A nanobody against a DUF3794 domain-containing protein

The target is a DUF3794 domain-containing protein from Eubacteriales: MNQHGPHMKDFSKMVELKFDERPDGDDILVSIDSKNPTTMLEVFFYILNPGDIVLLNGVVVLDYEYEPDIEDGEDGREAENANITIVIQKISSILENPKPIYTLEVDLMPGSDDVAIPFSHIDVETSTLKNIIYRVVVYSDTESEEDVDIEGPNTLTAIRFSK

The starting nanobody, numbered sequentially along its chain, is: QVQLVETGGGLVQPGGSLKLSCAASGSIGSFSIMGWYRQAPGKQRELVATMYSNRFAYSEDSVKGRFTISRDNAKNTVYLQMNSLKPEDTAVYYCNARKIGWYTEEYWGQGTQVTVSS

The two are predicted to dock like this:
């Protein structure tokens, strides 16, 4: 007989590991339109069953471009912090709308360089789903899409555990 | 204005092949999902194959192994290679595209006829 504490009674088994990476971001911009965020990373599962748990871990790496103290402009407000929003979206079928399942907001100080922003979330599934996509999307509140740069490496790991 | 334009339909003998193509026109950036549905006479429209980006594809069981979906994201174009065609594949094939941001925008083509008969 194997007796352990209460947390050892639930035997979830790792059945799938998925990952995505974006080594750099020179080819895409961080959207300033919250209605059309930038897709950073995505992973796909053919099926999720009731009771499945998906552990999502990732990191995005960003710069906040900051113009030097130049007195040509009339607007000193561009030296304010950039608010970055990172969202994990779940698409429960490629025929359904995405649902935000995790939202993280961070402020970047002007001149921030290679800021690594880690995130982690557990998604618990209660039904049978097919063709599931997890997306990491990002947007900023800056005045220009060129104010916040995507650096790298950017990663997303997703681990499916079944009962 | 987004328009989806299908090409490649036609008449073919059983066992033959066709390649459908669907190109999006208009100024709207890339689609998250592009794919193909079909509707036979007297039947409901059904999903045939669909592809998220150029990375994840799904095909209905009845066409697996015979039909292959592919995309060229730079051209906003999706293809359906149809092999080993059977009379039951006879239908109007519709292109479908979805742009996924915070909400989904869905677009349909006008359809292209595929007829498989001896």
């Amino acid at each position: 007989m194997n007796q352990h504490g209460p947390h050892m009674k639930d035997f979830s088994k790792m059945v799938e590991l998925k990952f995505d990476e974006r080594p750099d971001g020179d080819d895409i911009l961080v959207s300033i339109d919250s209605k059309n965020p930038t897709t950073m990373l995505e992973v796909f599962f053919y099926i999720l069953n009731p009771g499945d748990i998906v552990l999502l871990n990732g990191v995005v790496v960003l710069d906040y471009e900051y113009e030097p103290d130049i007195e040509d402009g009339e607007d000193g407000r561009e030296a304010e912090n950039a608010n970055i929003t990172i969202v994990i979206q779940k698409i429960s079928s490629i025929l359904e709308n995405p649902k935000p399942i995790y939202t993280l907001e961070v402020d970047l100080m002007p001149g921030s360089d290679d800021v690594a922003i880690p995130f982690s979330h557990i998604d618990v599934e209660t039904s049978t789903l097919k063709n599931i996509i997890y997306r990491v999307v990002v947007y900023s509140d800056t005045e220009s899409e060129e104010d916040v740069d995507i650096e790298g490496p950017n990663t997303l790991t997703a681990i499916r555990f079944s009962k | 204005q987004v328009q989806l334009v299908e090409t490649g339909g036609g008449l073919v003998q059983p066992g033959g092949s066709l390649k459908l193509s669907c190109a999006a026109s208009g100024s709207i950036g890339s689609f998250s999902i592009m794919g193909w549905y079909r509707q036979a006479p007297g039947k409901q429209r059904e999903l045939v194959a669909t592809m998220y980006s150029n990375r994840f594809a799904y095909s209905e069981d009845s066409v697996k192994g015979r039909f292959t979906i592919s995309r060229d994201n730079a051209k906003n174009t999706v293809y359906l290679q149809m092999n080993s065609l059977k009379p039951e594949d006879t239908a109007v094939y519709y292109c479908n595209a979805r742009k996924i941001g915070w909400y989904t925008e869905e677009y349909w083509g006008q359809g292209t006829q595929v007829t498989v008969s001896s």

All structures and effects described here are computed predictions, and none has been confirmed by experiment.

Round 1. The swap F56R puts a cation in place of an aromatic ring in the binder's CDR2. The starting design, which is the first reference, has no dependable placement on the target, so Phe56 has no assignable contacts. In the F56R variant, the binder's predicted hold is weaker. Its placement is also uncertain, leaving the loss unexplained, and the reference stands.

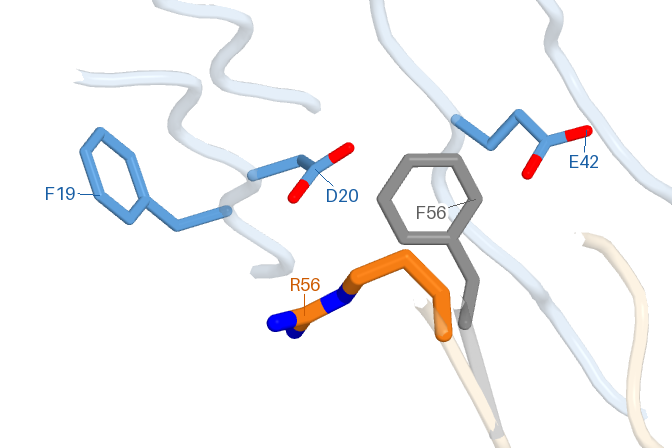
F56R near target Phe19, Asp20 and Glu42, with the old binder laid onto the new pose, the old side chain gray, the new one orange and target residues blue. Dashes in these pictures mark polar contacts in a single prediction; the text goes by what most predictions agree on, which may be fewer bonds.

Round 2. Y52G removes one CDR2 ring and F56Y adds a hydroxyl to another, neither having known partners. The variant is expected to lose affinity and is dropped. No reliable binding mode emerges, and the effects of the two swaps cannot be separated.

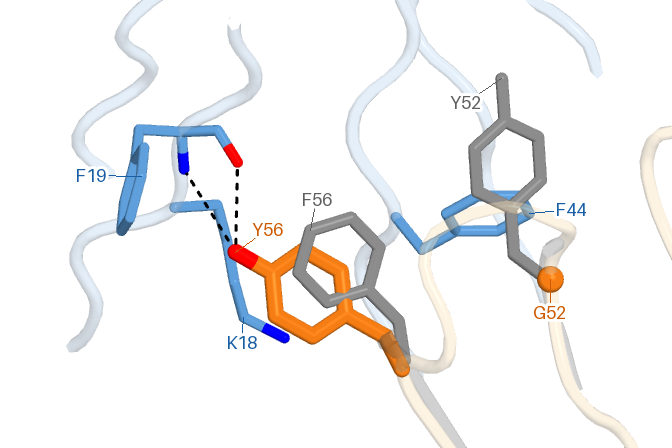
Y52G and F56Y near target Lys18, Phe19 and Phe44, with the old binder laid onto the new pose.

Round 3. A57Y in CDR2 and G101L in CDR3 enlarge two small residues whose contacts are undefined. Under these swaps, modelled binding is worse, and neither is kept. The complex remains too uncertain to suggest a cause.

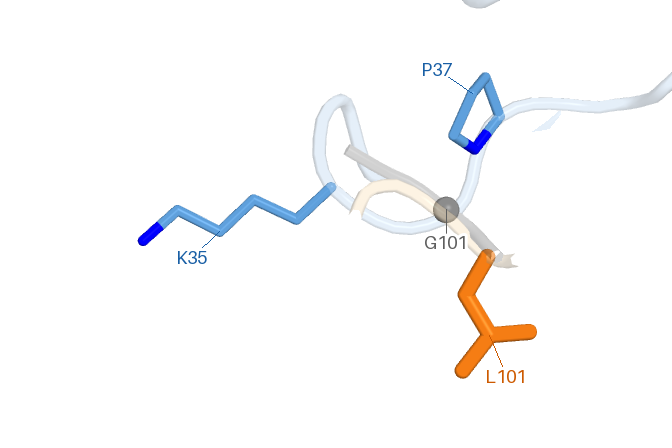
G101L with target Lys35 and Pro37.

Round 4. I33F brings a ring into CDR1, while R98L replaces a CDR3 charge with hydrocarbon. Neither old residue has established contacts. The binder's predicted hold is stronger, and this variant becomes the reference. A well-defined complex now appears, with Phe33 against target Phe44, Asn131 and Ile133, and Leu98 against target Ser93. Burial of nonpolar surface probably helps, though neither swap can be credited alone.

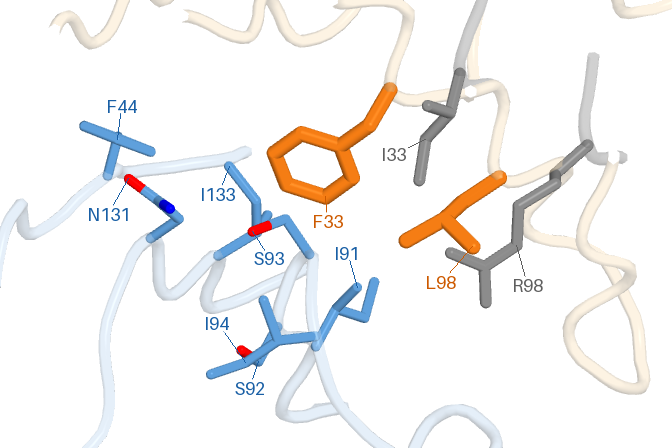
I33F and R98L among target Phe44, Ile91, Ser93, Asn131 and Ile133.

Round 5. Y52R replaces a CDR2 tyrosine that hydrogen-bonds to target Glu42 and rests against both that residue and Ile133. The variant is predicted to lose much of its affinity and is set aside. It has no trustworthy pose. Arginine could in principle pair with glutamate, but charge seems a poor substitute for a flat ring tipped with a hydroxyl.

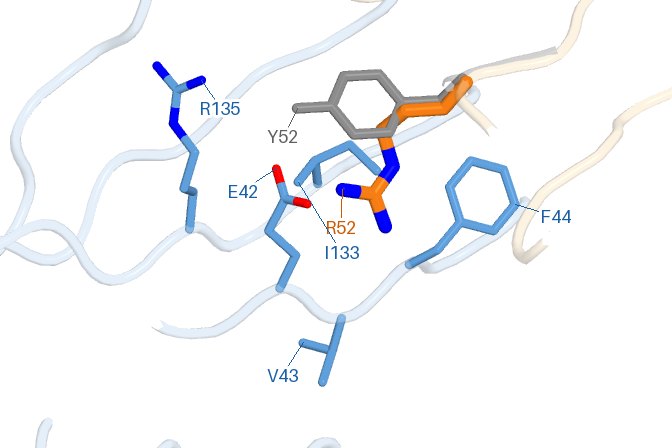
Y52R laid onto the reference pose, near target Glu42, Phe44, Ile133 and Arg135.

Round 6. Y52R is combined with R55K, also in CDR2. Tyr52 contacts target Glu42 and Ile133, and Arg55 forms salt bridges with target Asp20 and Glu42. Under this pair, computed binding is far worse, so the reference stays. The binder cannot be placed reliably. Since Y52R alone causes a large loss, little can be inferred about the lysine.

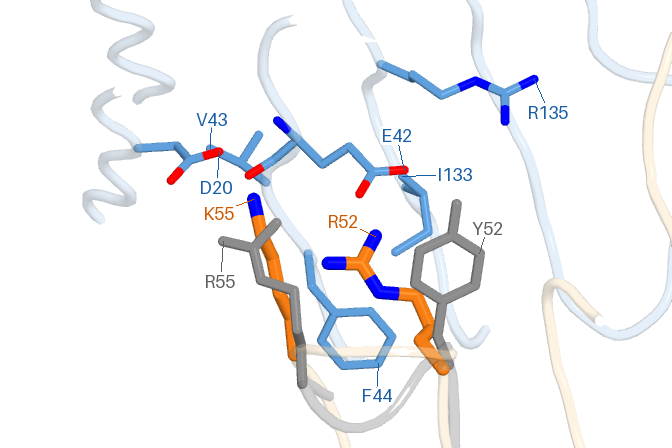
Y52R and R55K laid onto the reference pose, near target Asp20, Glu42 and Ile133.

Round 7. R55H replaces the arginine bridging target Asp20 and Glu42, and W102D replaces a CDR3 tryptophan lying against target Lys35. The modelled hold is far weaker, and both swaps are discarded. The pose becomes uncertain. Histidine is short and mostly neutral, while aspartate lacks the broad indole surface, so either could be responsible.

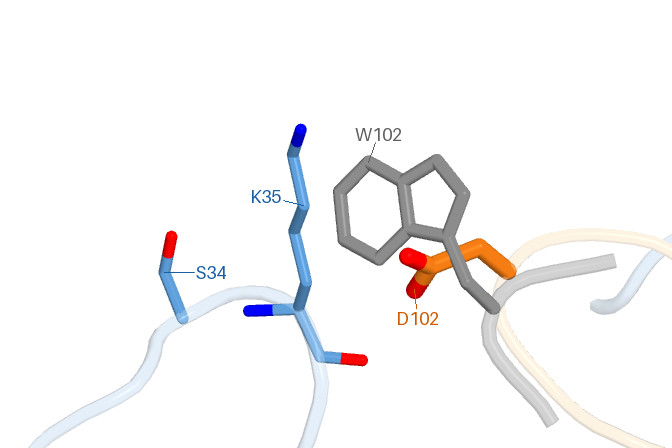
W102D laid onto the reference pose, beside target Ser34 and Lys35.

Round 8. L98W enlarges the CDR3 leucine that meets target Ser93. The variant is expected to lose affinity, and leucine stays. No new contacts can be assigned with confidence, but the rigid indole may be too bulky for a space that accepts leucine.

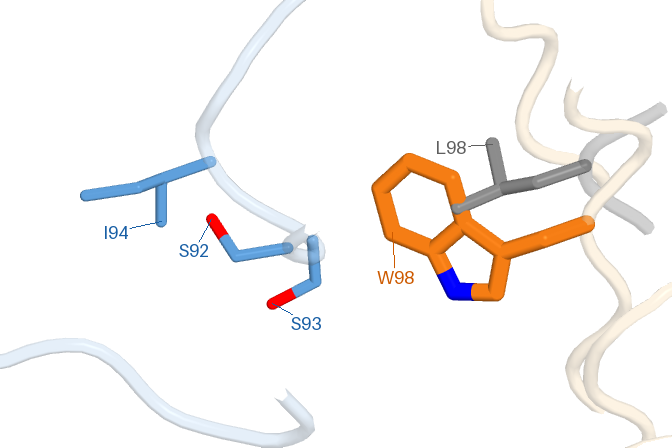
L98W beside target Ser92, Ser93 and Ile94.

Round 9. R55Y changes only the arginine paired with target Asp20 and Glu42. Under R55Y, predicted binding is worse, and arginine is retained. The variant lacks a settled placement, plausibly because a neutral phenol cannot offset the two carboxylates as a guanidinium group does.

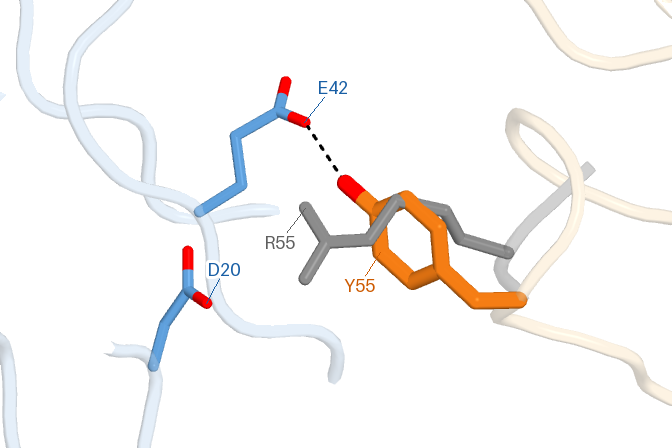
R55Y with target Asp20 and Glu42.

Round 10. G101L, now on its own, replaces a CDR3 glycine that just grazes target Pro98. In this variant the computed hold is stronger, making it the reference. Leu101 brushes target Asn36, Gln89, Pro98 and Arg135. Elsewhere, binder Tyr52 and Arg55 gain contact with target Phe44, and binder Phe56 with target Phe45. Leucine may restrain the loop and help seat the wider interface. The same swap was part of a loss in round 3, but alongside A57Y and in a different background.

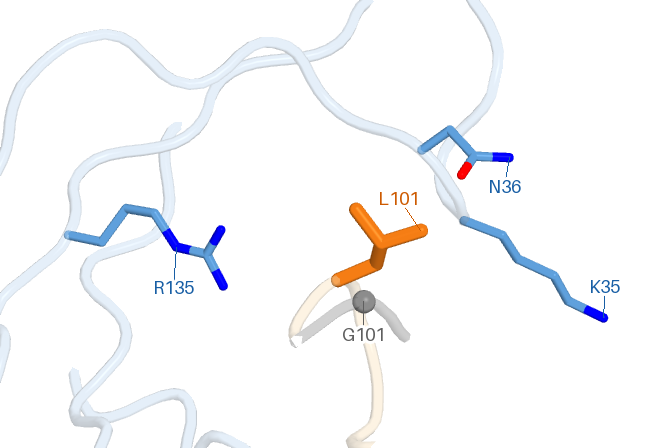
G101L near target Lys35, Asn36 and Arg135.

Round 11. I100L moves a side-chain branch in CDR3, where Ile100 lies against target Ile91 and Pro98 and hydrogen-bonds through its backbone to Arg135. The variant is predicted to keep roughly the affinity of the reference and is not adopted. Leu100 loses Ile91 but keeps the other contacts. The backbone of binder Leu101 gains a hydrogen bond to target Gln89, while binder Trp102 bonds to the target's Ser34 backbone and meets its Val137. However, binder Phe33, Phe56 and Tyr58 lose their packing against target Asn131, Phe45 and Tyr46, respectively. Gains and losses appear to cancel.

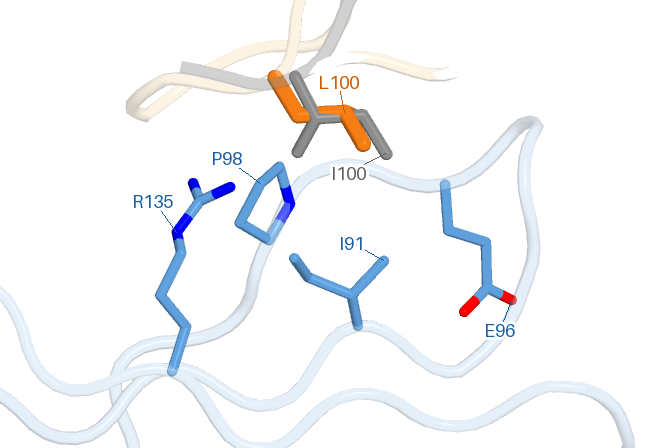
I100L among target Ile91, Glu96, Pro98 and Arg135.

Round 12. Y103L replaces a CDR3 tyrosine resting against target Asn97. Under Y103L, modelled binding is far worse, and tyrosine stays. Leucine makes only glancing contact with Asn97, and binder Trp102 loses its contact with target Pro37. The ring may brace this stretch of loop, although these modest changes do not fully explain so large a loss.

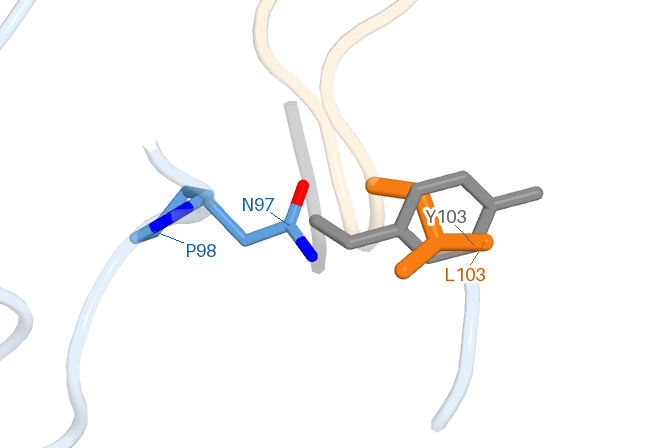
Y103L beside target Asn97 and Pro98.

Round 13. L101S puts a small polar residue where leucine lightly touches target Asn36, Gln89, Pro98 and Arg135. The predicted hold is weaker, so Leu101 remains. Serine skims only Pro98 and Arg135. With both glycine and serine trailing leucine, nonpolar bulk seems useful here even without tight packing.

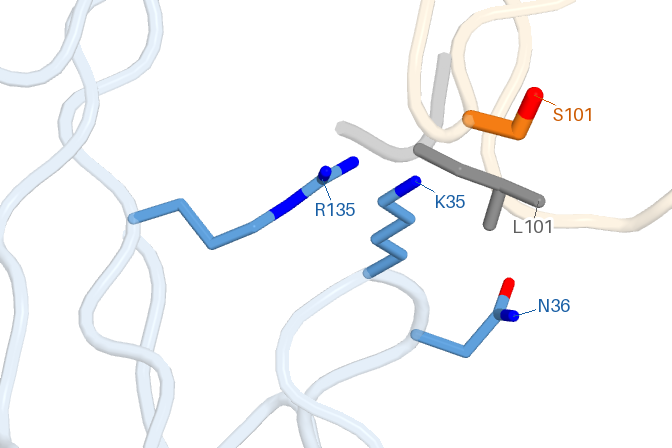
L101S near target Lys35, Asn36 and Arg135.

Round 14. Y52K and R55S alter CDR2 together. Tyr52 hydrogen-bonds to target Glu42 and contacts Ile133, Arg55 pairs with target Asp20 and Glu42, and both lean on target Phe44. The variant is expected to lose a great deal of affinity and is dropped. It has no credible pose. Moving the positive charge to position 52 apparently cannot replace the combined ring and salt bridges.

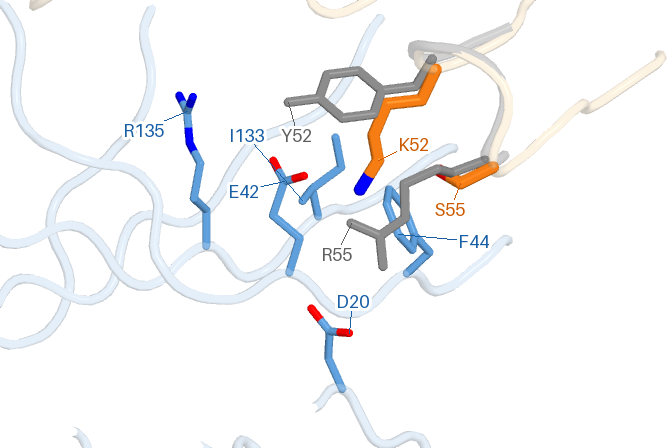
Y52K and R55S laid onto the reference pose, near target Asp20, Glu42, Phe44 and Ile133.

Round 15. I100H introduces a polar ring where isoleucine contacts target Ile91 and Pro98 and its backbone bonds to Arg135. Under I100H, computed binding is worse, and isoleucine is kept. The binder takes a different pose, in which His100 has no consistent partner. Since leucine is tolerated, this patch probably prefers an aliphatic side chain.

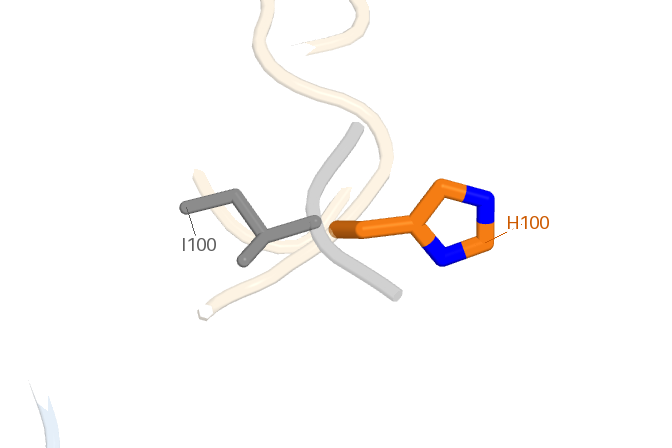
I100H with the old binder laid onto the new pose and no target residue close enough to draw.

Round 16. A57P replaces a CDR2 alanine whose backbone hydrogen-bonds to target Tyr46. In the A57P variant, the predicted hold is far stronger, and it becomes the reference. Proline gives up that bond and only grazes target Phe44. Binder Phe33 trades target Ile133 for Ile91 and Ser92, and binder Phe56 gains target Glu42, while binder Phe31 and Tyr52 lose target Thr39 and Phe44, respectively. These contacts do not account for the size of the gain. Proline may stiffen CDR2 in a shape suited to the target.

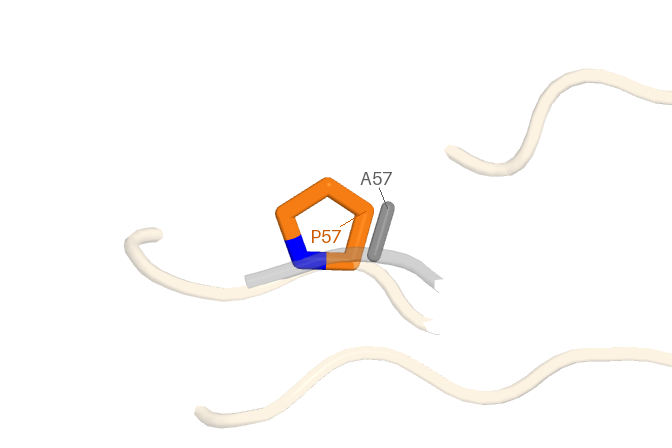
A57P with no target residue close enough to draw.

The best design carries I33F, A57P, R98L and G101L and is predicted to bind far better than the start: QVQLVETGGGLVQPGGSLKLSCAASGSIGSFSFMGWYRQAPGKQRELVATMYSNRFPYSEDSVKGRFTISRDNAKNTVYLQMNSLKPEDTAVYYCNALKILWYTEEYWGQGTQVTVSS

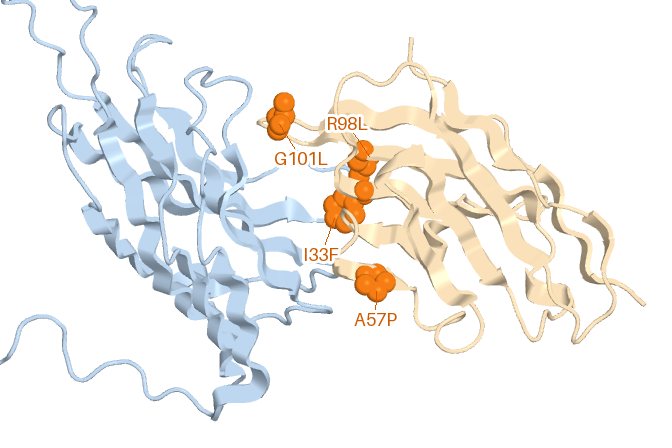
The final complex, with the target pale blue, the binder pale orange and side chains that differ from the start as orange spheres.

In CDR2, the predictions favor Tyr52 to hydrogen-bond with target Glu42 and Arg135, Arg55 to pair with target Asp20 and Glu42, and proline at 57. The aromatic Phe56 and Tyr58 cover the surface around target Phe44. Binder Ser59 and framework residues Asp61 and Lys64 engage target Tyr46, while framework Glu60 forms a salt bridge with target Lys130.

They also favor the nonpolar pair Phe33 and Leu98 near target Ser93, an aliphatic residue at binder position 100 against target Pro98, and leucine at 101. Binder Trp102 spreads its ring across target Lys35, Pro37, Val87, Gln89, Val137 and Tyr139, and tyrosine is preferred beside it at 103. The CDR3 backbone adds hydrogen bonds to target Gln89, Asn97 and Arg135.

The predictions disfavor a cation at binder position 52, loss of the charge at 55, tryptophan at 98, histidine at 100, a small residue at 101 and leucine at 103.